# Fitting a helical minibinder to a PepSY domain

The site on this target, a PepSY domain-containing protein from Nitrococcus mobilis, mixes nonpolar side chains with charged ones across both helices and strands. Covering nonpolar surface generally helps two proteins associate, while stripping water from an unpaired charge is costly, and a 92-residue minibinder must handle both kinds of surface at once.

Target sequence: MFAVMRNRFTGLALLLLGSLTHAEELDQDDARRLLEAGAIRPLSVILQTAQATRPGRVLEVELERESGQVIYEVEVIDRRGRIWELHIDAATGRLLRTEREK

Starting binder: DEEVSEEERRERELKLFAVDAIDEGLRELFKELGIDDEDLYEHYWPVGLLGLAKEMRRLLAEGGDEEAAKRLVREFIAETREELEEILRERQ

The predicted pose of the binder on its target:
């Protein structure tokens, strides 16, 4: 069991949920709990899926629960400067969808 | 292809810097502390990226710059070092 100290990156400040999305953003404490329970794959596996789908550089990673499904959202910028949002099933590492952002 | 504003370009550069710096910083910290524990690394990597995303959104909304982004990364690494050192002490 790891001693989890207060990490300032876990702050409860400002949940910007002004969108029409039905997704619930999960924080890093949620991610640790789910990983320890075996409910989600390691982030390295998720990023391998993302790189295989859209080679590029990671801009952002978010973890969300949508209709009971835990999903990693990974933003990637490719070599042409196009930004893609990949939705990857956190439990399986399977790509669910890809959306062009810009 | 629509023209990317200077502000959008700056924000992309700051995000890329921060993500890369977290990854590099965690690798260096684990090496420095002599920790060869992949499970422990996987617990901190999501903390960095998920926590960073929240802090970067706040920083960018406030007009933060490159130095602010560097500070965020340094603070994450410093806080992570404190936690790792405590874990190492408990194992002794």
């Amino acid at each position: 069991m790891f001693a989890v100290m207060r990490n300032r990156f876990t702050g409860l400040a400002l949940l910007l949920l002004g969108s029409l999305t039905h997704a619930e953003e999960l924080d890093q404490d949620d991610a640790r709990r789910l990983l320890e329970a075996g409910a989600i794959r390691p982030l390295s596996v998720i990023l391998q899926t993302a790189q295989a789908t859209r080679p590029g550089r990671v801009l952002e990673v978010e973890l969300e629960r949508e209709s009971g499904q835990v999903i990693y959202e990974v933003e990637v910028i490719d070599r042409r400067g196009r930004i893609w949002e990949l939705h990857i099933d956190a439990a399986t590492g399977r790509l669910l969808r890809t959306e062009r952002e810009k | 292809d629509e023209e990317v504003s200077e502000e959008e370009r700056r924000e992309r550069e700051l995000k890329l810097f921060a993500v890369d710096a977290i990854d590099e910083g965690l690798r260096e910290l684990f090496k420095e502390l002599g920790i060869d524990d992949e499970d422990l690394y996987e617990h901190y990597w999501p903390v960095g990226l998920l926590g960073l995303a929240k802090e970067m959104r706040r920083l960018l909304a406030e007009g933060g710059d490159e130095e602010a982004a560097k500070r965020l990364v340094r603070e994450f690494i410093a806080e992570t070092r404190e936690e790792l050192e405590e874990i190492l002490r408990e194992r002794q």

All structures here are modeled, and every effect on binding is a prediction rather than a measurement. Substitutions are always in the binder, and each mutant is compared with the parent sequence, the best design so far.

## The second helix and its surroundings

Problem: Binder P46, in the second helix, rests against target L43, while binder D36 lies in a loop. What does D36E/P46T do?

Solution: The pair is predicted to stabilize the complex greatly and becomes the parent sequence. T46 keeps target L43, hydrogen-bonds to its backbone, and reaches target L35 and Y72. Position 36 has no lasting contact either way. Threonine's hydroxyl and methyl groups probably explain the gain, though the substitution is not tested alone.

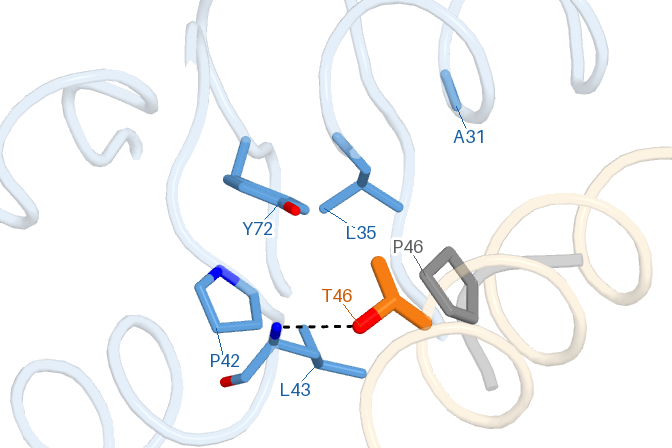
P46T beside target L35, L43 and Y72, with the old side chain gray, the new one orange and target residues blue. Throughout, dashed lines are the polar contacts of just the one model drawn; the text follows the consensus of the predictions, so the two can differ.

Problem: Binder E42 hydrogen-bonds to the side chain and backbone of target S44. How does E42R/L52Q/E75Y fare?

Solution: This mutant is computed to be unfavorable and is dropped. R42 lies against target P42 but makes neither hydrogen bond, while positions 52 and 75 stay off the target. Losing the carboxylate acceptor is a plausible cause.

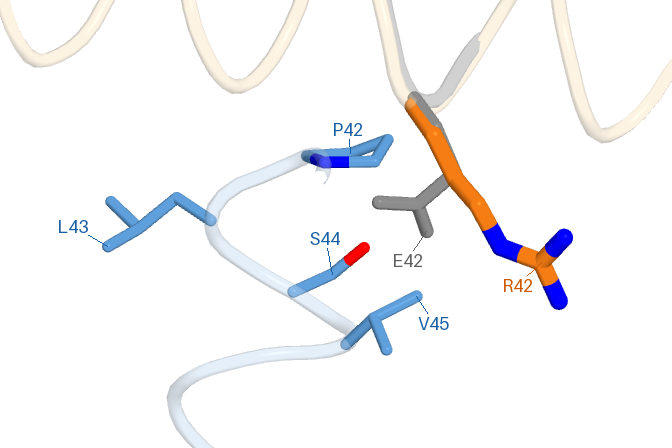
E42R near target P42, L43 and S44.

Problem: Binder V19, in the first helix, grazes target V58 and L59. What follows from V19Y/L52M?

Solution: The pair is predicted to be severely damaging, so the parent sequence stands. Y19 presses more fully on both residues, and position 52 remains without a partner. Elsewhere, hydrogen bonds to the backbones of target G81 and S44 disappear. The contacts do not reveal which substitution is responsible.

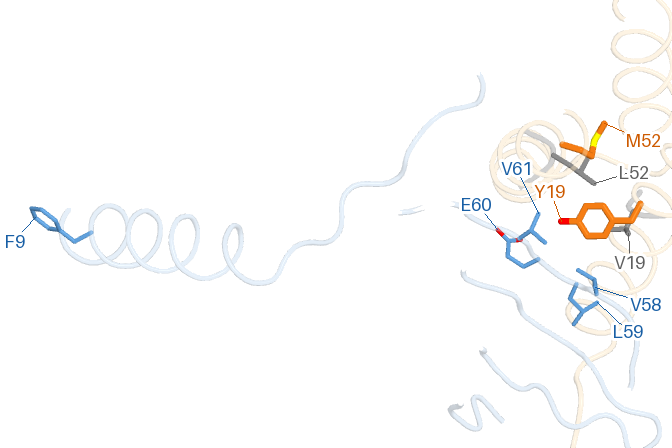
V19Y/L52M with target F9, V58, L59 and V61.

Problem: What comes of E2D, in the binder's opening loop?

Solution: It is computed to be neutral and is not kept. Neither acid holds a steady contact with the target.

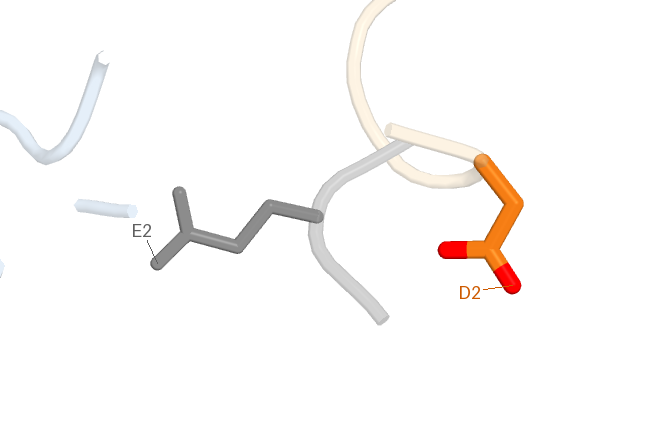
E2D, with the old binder laid onto the new pose and no target residue near enough to draw.

## The strand face and the binder's flanks

Problem: Binder L16 lies on target strand residues R57 and L59. How does L16F/E55K compare?

Solution: The pair is predicted to be tolerated, without replacing the parent sequence. F16 adds target I77 and K55 brushes target Q28, but binder E83 loses its salt bridge to target R32, and binder T46 leaves target Y72. Gains and losses may cancel.

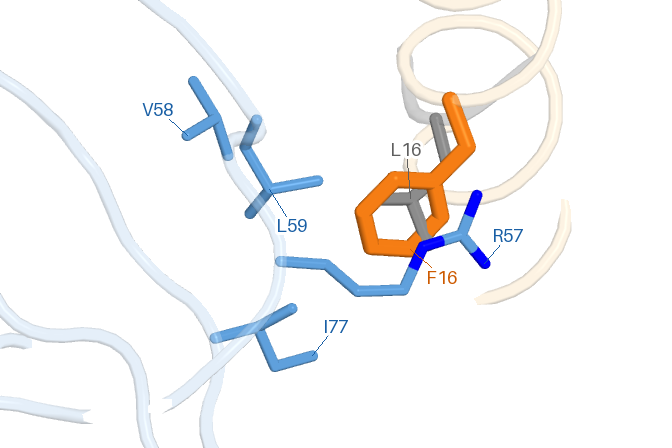
L16F against target R57, L59 and I77.

Problem: Binder W45 covers target L43, S44 and L47, and binder R57 pairs with target E25, E60 and E62. What does W45M/R57H do?

Solution: It is predicted to destabilize the complex sharply and is discarded. M45 only skims target L43, and H57 trades the salt bridges for a hydrogen bond to target E60. Methionine lacks the broad indole surface and histidine is mostly uncharged, so either loss could matter.

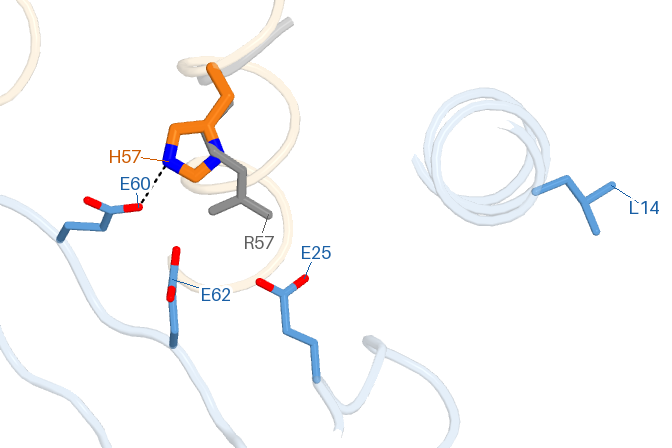
R57H facing target E25, E60 and E62.

Problem: Binder K15 lies across target L59 and forms salt bridges with target E60 and E75. What happens with E2Y/K15I?

Solution: The mutant is computed to be highly unfavorable and is set aside. It cannot be placed reliably on the target, so its contacts are unknown. Isoleucine cannot form lysine's salt bridges, which suggests a cause without excluding E2Y.

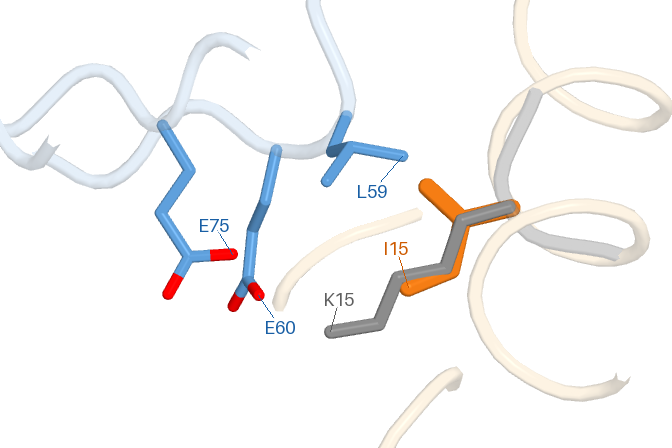
K15I laid onto the earlier design's pose, near target L59, E60 and E75.

Problem: What is the effect of L72A, in the binder's third helix?

Solution: Little change is predicted, and the parent sequence stays. Neither leucine nor alanine engages the target steadily here.

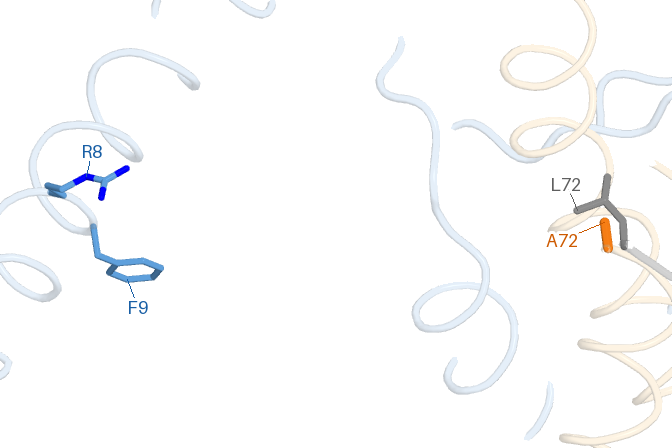
L72A with target R8 and F9.

## Between the target's helices and strands

Problem: Binder H43 sits against target helix residues R32 and E36. How does H43F fare?

Solution: This substitution is predicted to be advantageous and is carried forward. F43 retains both neighbors and adds target L35. A nonpolar ring probably suits that leucine and the hydrocarbon stems of the two charged residues.

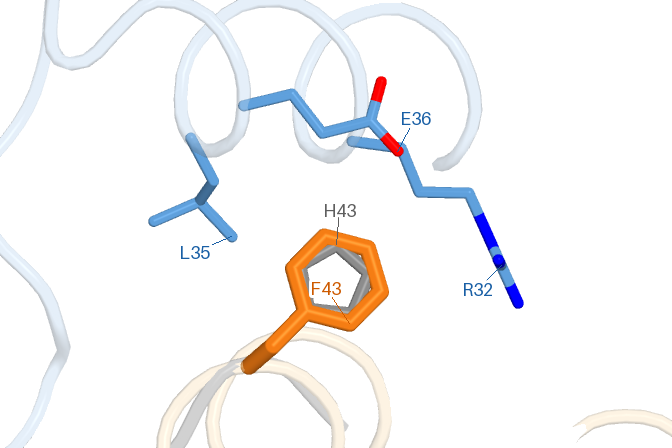
H43F against target R32, L35 and E36.

Problem: Binder L50 nestles among target V61, E62, L63 and Y72, one turn from binder T46. What does T46E/L50D do?

Solution: The pair is predicted to be very damaging and is rejected. The binder shifts, with E46 touching target L43 and V61 but lacking threonine's backbone hydrogen bond. D50 loses leucine's packing and approaches target E25. Repulsion and the cost of dehydrating acids probably both contribute.

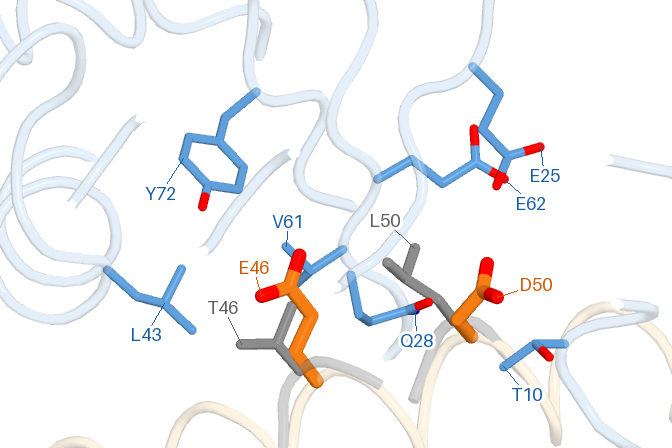
T46E/L50D near target E25, L43 and V61, with the old binder laid onto the new pose.

Problem: Binder L16 meets target R57, L59 and I77, and binder L49 meets target L43. What results from L16A/L49M?

Solution: The computed effect is neutral, leaving the parent sequence in place. A16 makes only glancing contact with target R57 and L59, while M49 keeps target L43. The packing at position 16 apparently contributes little.

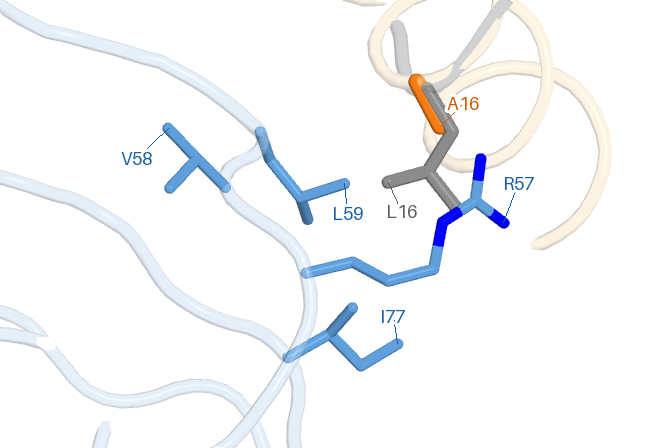
L16A beside target R57, L59 and I77.

Problem: How does V19F behave on its own?

Solution: It is predicted to be tolerated but is not adopted. F19 settles on target V58, while binder L16 loses target I77 and binder E42 loses its bond to the backbone of target S44. Since a ring fits, the V19Y/L52M penalty may stem from the hydroxyl, from L52M, or from their combination.

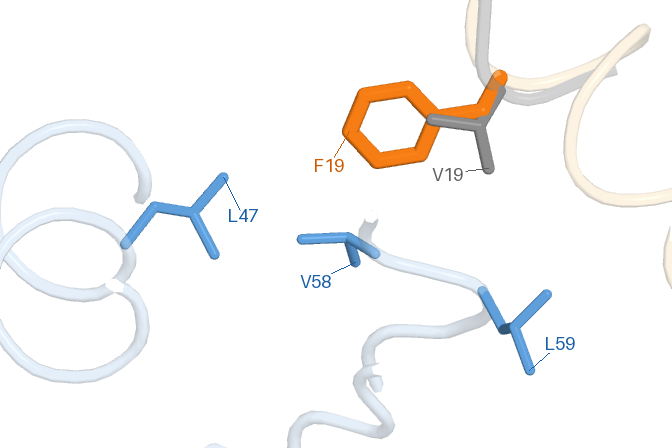
V19F near target L47, V58 and L59.

Problem: What does L50T do in the middle of the second helix?

Solution: Threonine is predicted to destabilize the complex severely, so leucine stays. Close packing on target V61, E62, L63 and Y72 gives way to faint contact with target A31, V61 and Y72. This single substitution suggests that position 50 needs a sizable nonpolar side chain.

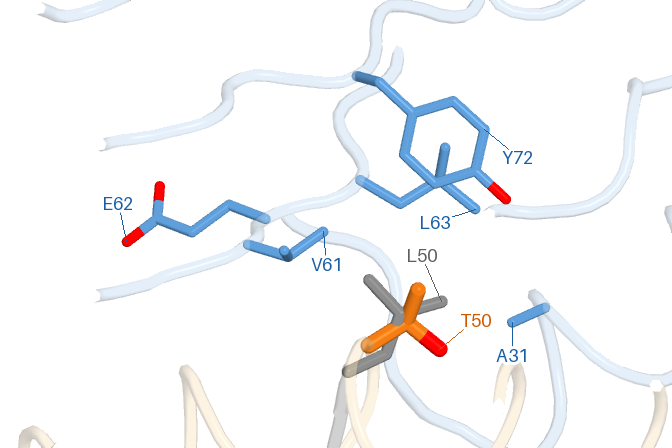
L50T among target A31, V61, L63 and Y72.

Problem: What is the outcome of L49M/L50E/E79R, spanning the second and third helices?

Solution: It is computed to be strongly unfavorable and is not retained. In a shifted pose, M49 moves from target L43 to V58 and L59, and E50 scarcely reaches target V61. Position 79 stays unengaged. L49M is tolerated in an earlier mutant, making the acid at 50 the likeliest cause.

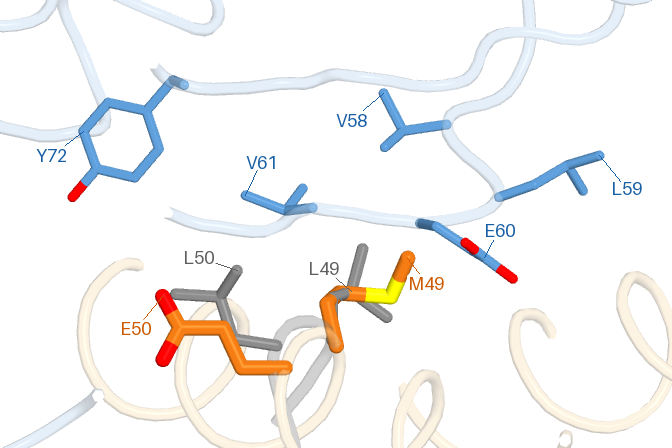
L49M/L50E near target V58, L59 and V61, with the old binder laid onto the new pose.

Problem: E42V/Y44R/L50D lies wholly in the second helix. How does it compare?

Solution: A large destabilization is predicted, and the parent sequence holds. The binder moves, leaving D50 near the like charges of target E25, E60 and E62. V42 touches target L43 instead of bonding to target S44, and R44 loses tyrosine's slight contact with target R32. Repulsion probably compounds the lost packing.

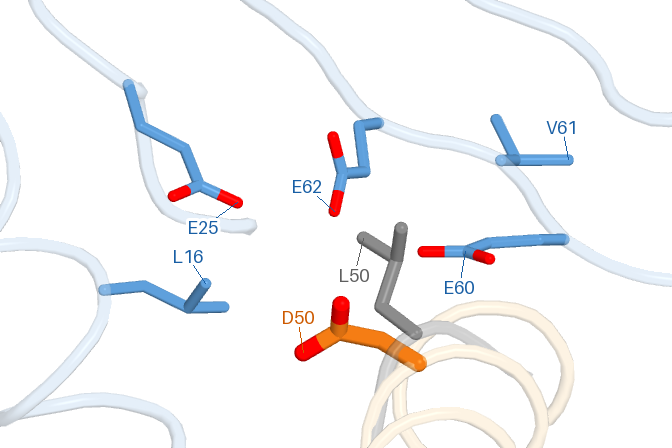
L50D near target E25, E60 and E62, with the old binder laid onto the new pose.

## The polar rim and adjoining packing

Problem: Binder K15 and F43 both face charged target residues. What follows from K15L/F43E?

Solution: The pair is predicted to be highly damaging and is dropped. L15 keeps target L59 but forfeits the salt bridges to target E60 and E75. E43 pairs with target R32, yet loses target L35 and sits beside the like charge of target E36. Either substitution could account for the decline.

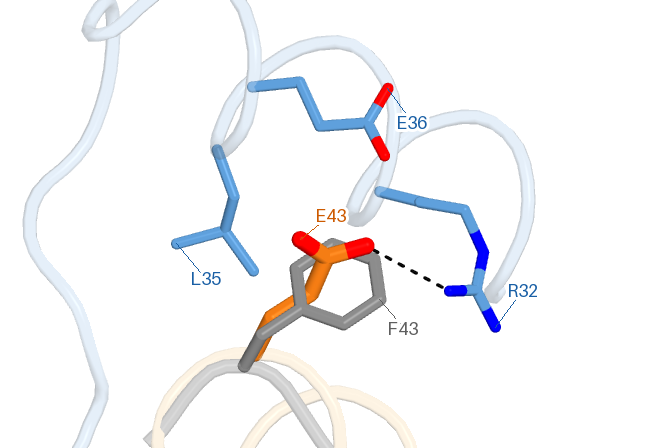
F43E beside target R32, L35 and E36.

Problem: Binder E42 and W45 both meet target S44. What does E42L/W45S/E79W do?

Solution: This mutant is computed to be very unfavorable and goes no further. Leucine's side chain cannot hydrogen-bond to target S44, and S45 gives up tryptophan's hold on target L43, S44 and L47. W79 newly reaches target R32, apparently too little to compensate.

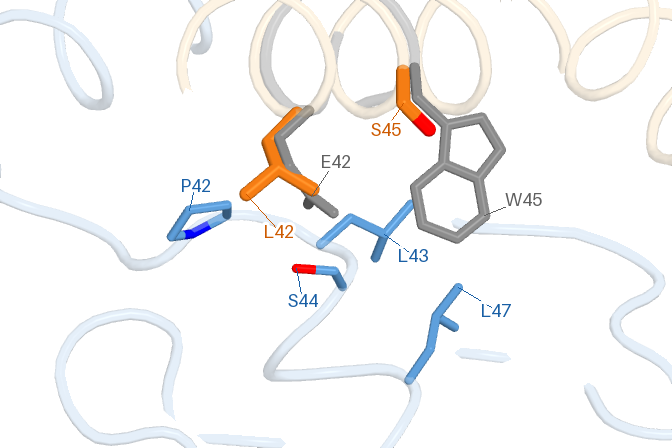
E42L/W45S with target P42, L43, S44 and L47.

Problem: E42D/L50I/T80V shortens an acid, moves a branch point and removes a hydroxyl. How does it fare?

Solution: The combination is computed to be favorable and becomes the parent sequence. D42 preserves the hydrogen bonds to target S44 while fitting against target P42 and S44. I50 keeps target L63 and exchanges target V61, E62 and Y72 for A31, as binder L49 picks up target V61. Position 80 has no steady contact. No substitution can be credited alone.

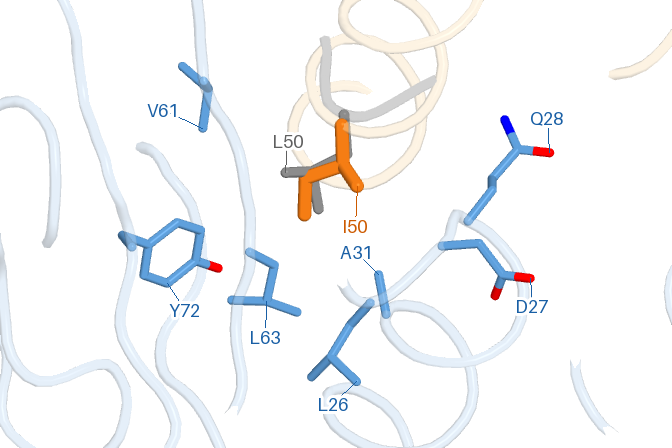
L50I among target A31, V61, L63 and Y72.

Problem: What comes of D1E/L16V, in the opening loop and first helix?

Solution: The pair is predicted to be tolerated, and the parent sequence is unchanged. Either acid at position 1 just grazes target R80. V16 keeps target R57 and L59 but loses I77, again suggesting a permissive position.

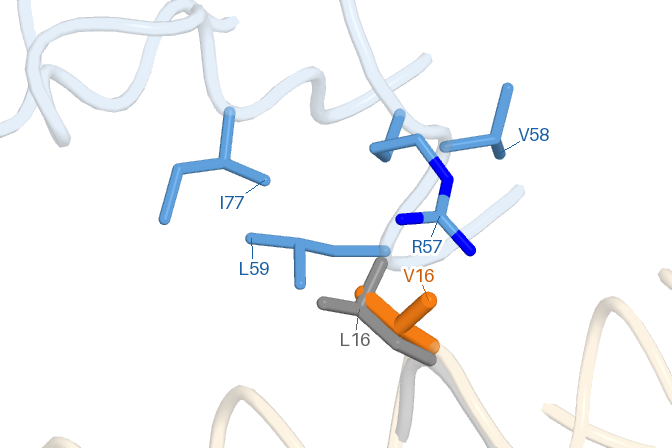
L16V beside target R57, L59 and I77.

## The whole interface

The best design carries D36E/E42D/H43F/P46T/L50I/T80V and is predicted to be far more favorable than the start, with a confidently modeled interface.

Final binder: DEEVSEEERRERELKLFAVDAIDEGLRELFKELGIEDEDLYDFYWTVGLIGLAKEMRRLLAEGGDEEAAKRLVREFIAEVREELEEILRERQ

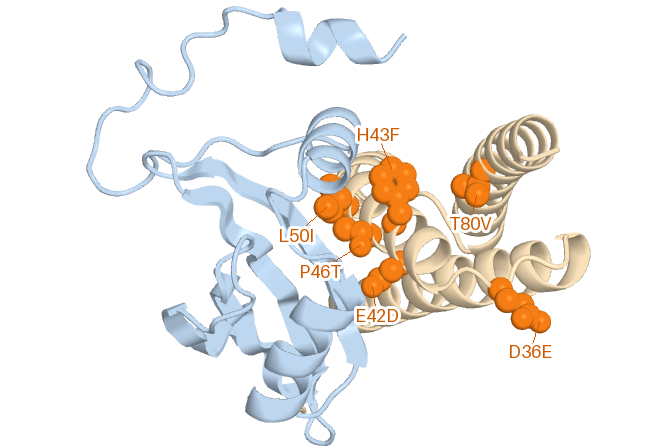
The final complex, with the target pale blue, the binder pale orange and side chains that differ from the start as orange spheres.

The predictions favor an interface carried by the binder's second helix. The clearest preferences, seen in single substitutions, are phenylalanine at 43, against target R32, L35 and E36, and nonpolar bulk at 50, where leucine or isoleucine meets target L63. Combined substitutions point to threonine at 46 for target L43, an acid at 42 to accept hydrogen bonds from target S44, and tryptophan at 45 over target L43 and L47. They also suggest keeping binder K15 and R57 positive, opposite the acidic patch around target E60.

Binder position 16 accepts nonpolar side chains of many sizes, and exchanging acids at the amino terminus makes little predicted difference. The models argue against threonine or an acid at 50 and, less certainly, against acids at 43 or 46, a smaller residue at 45, or removing the charges at 15, 42 and 57.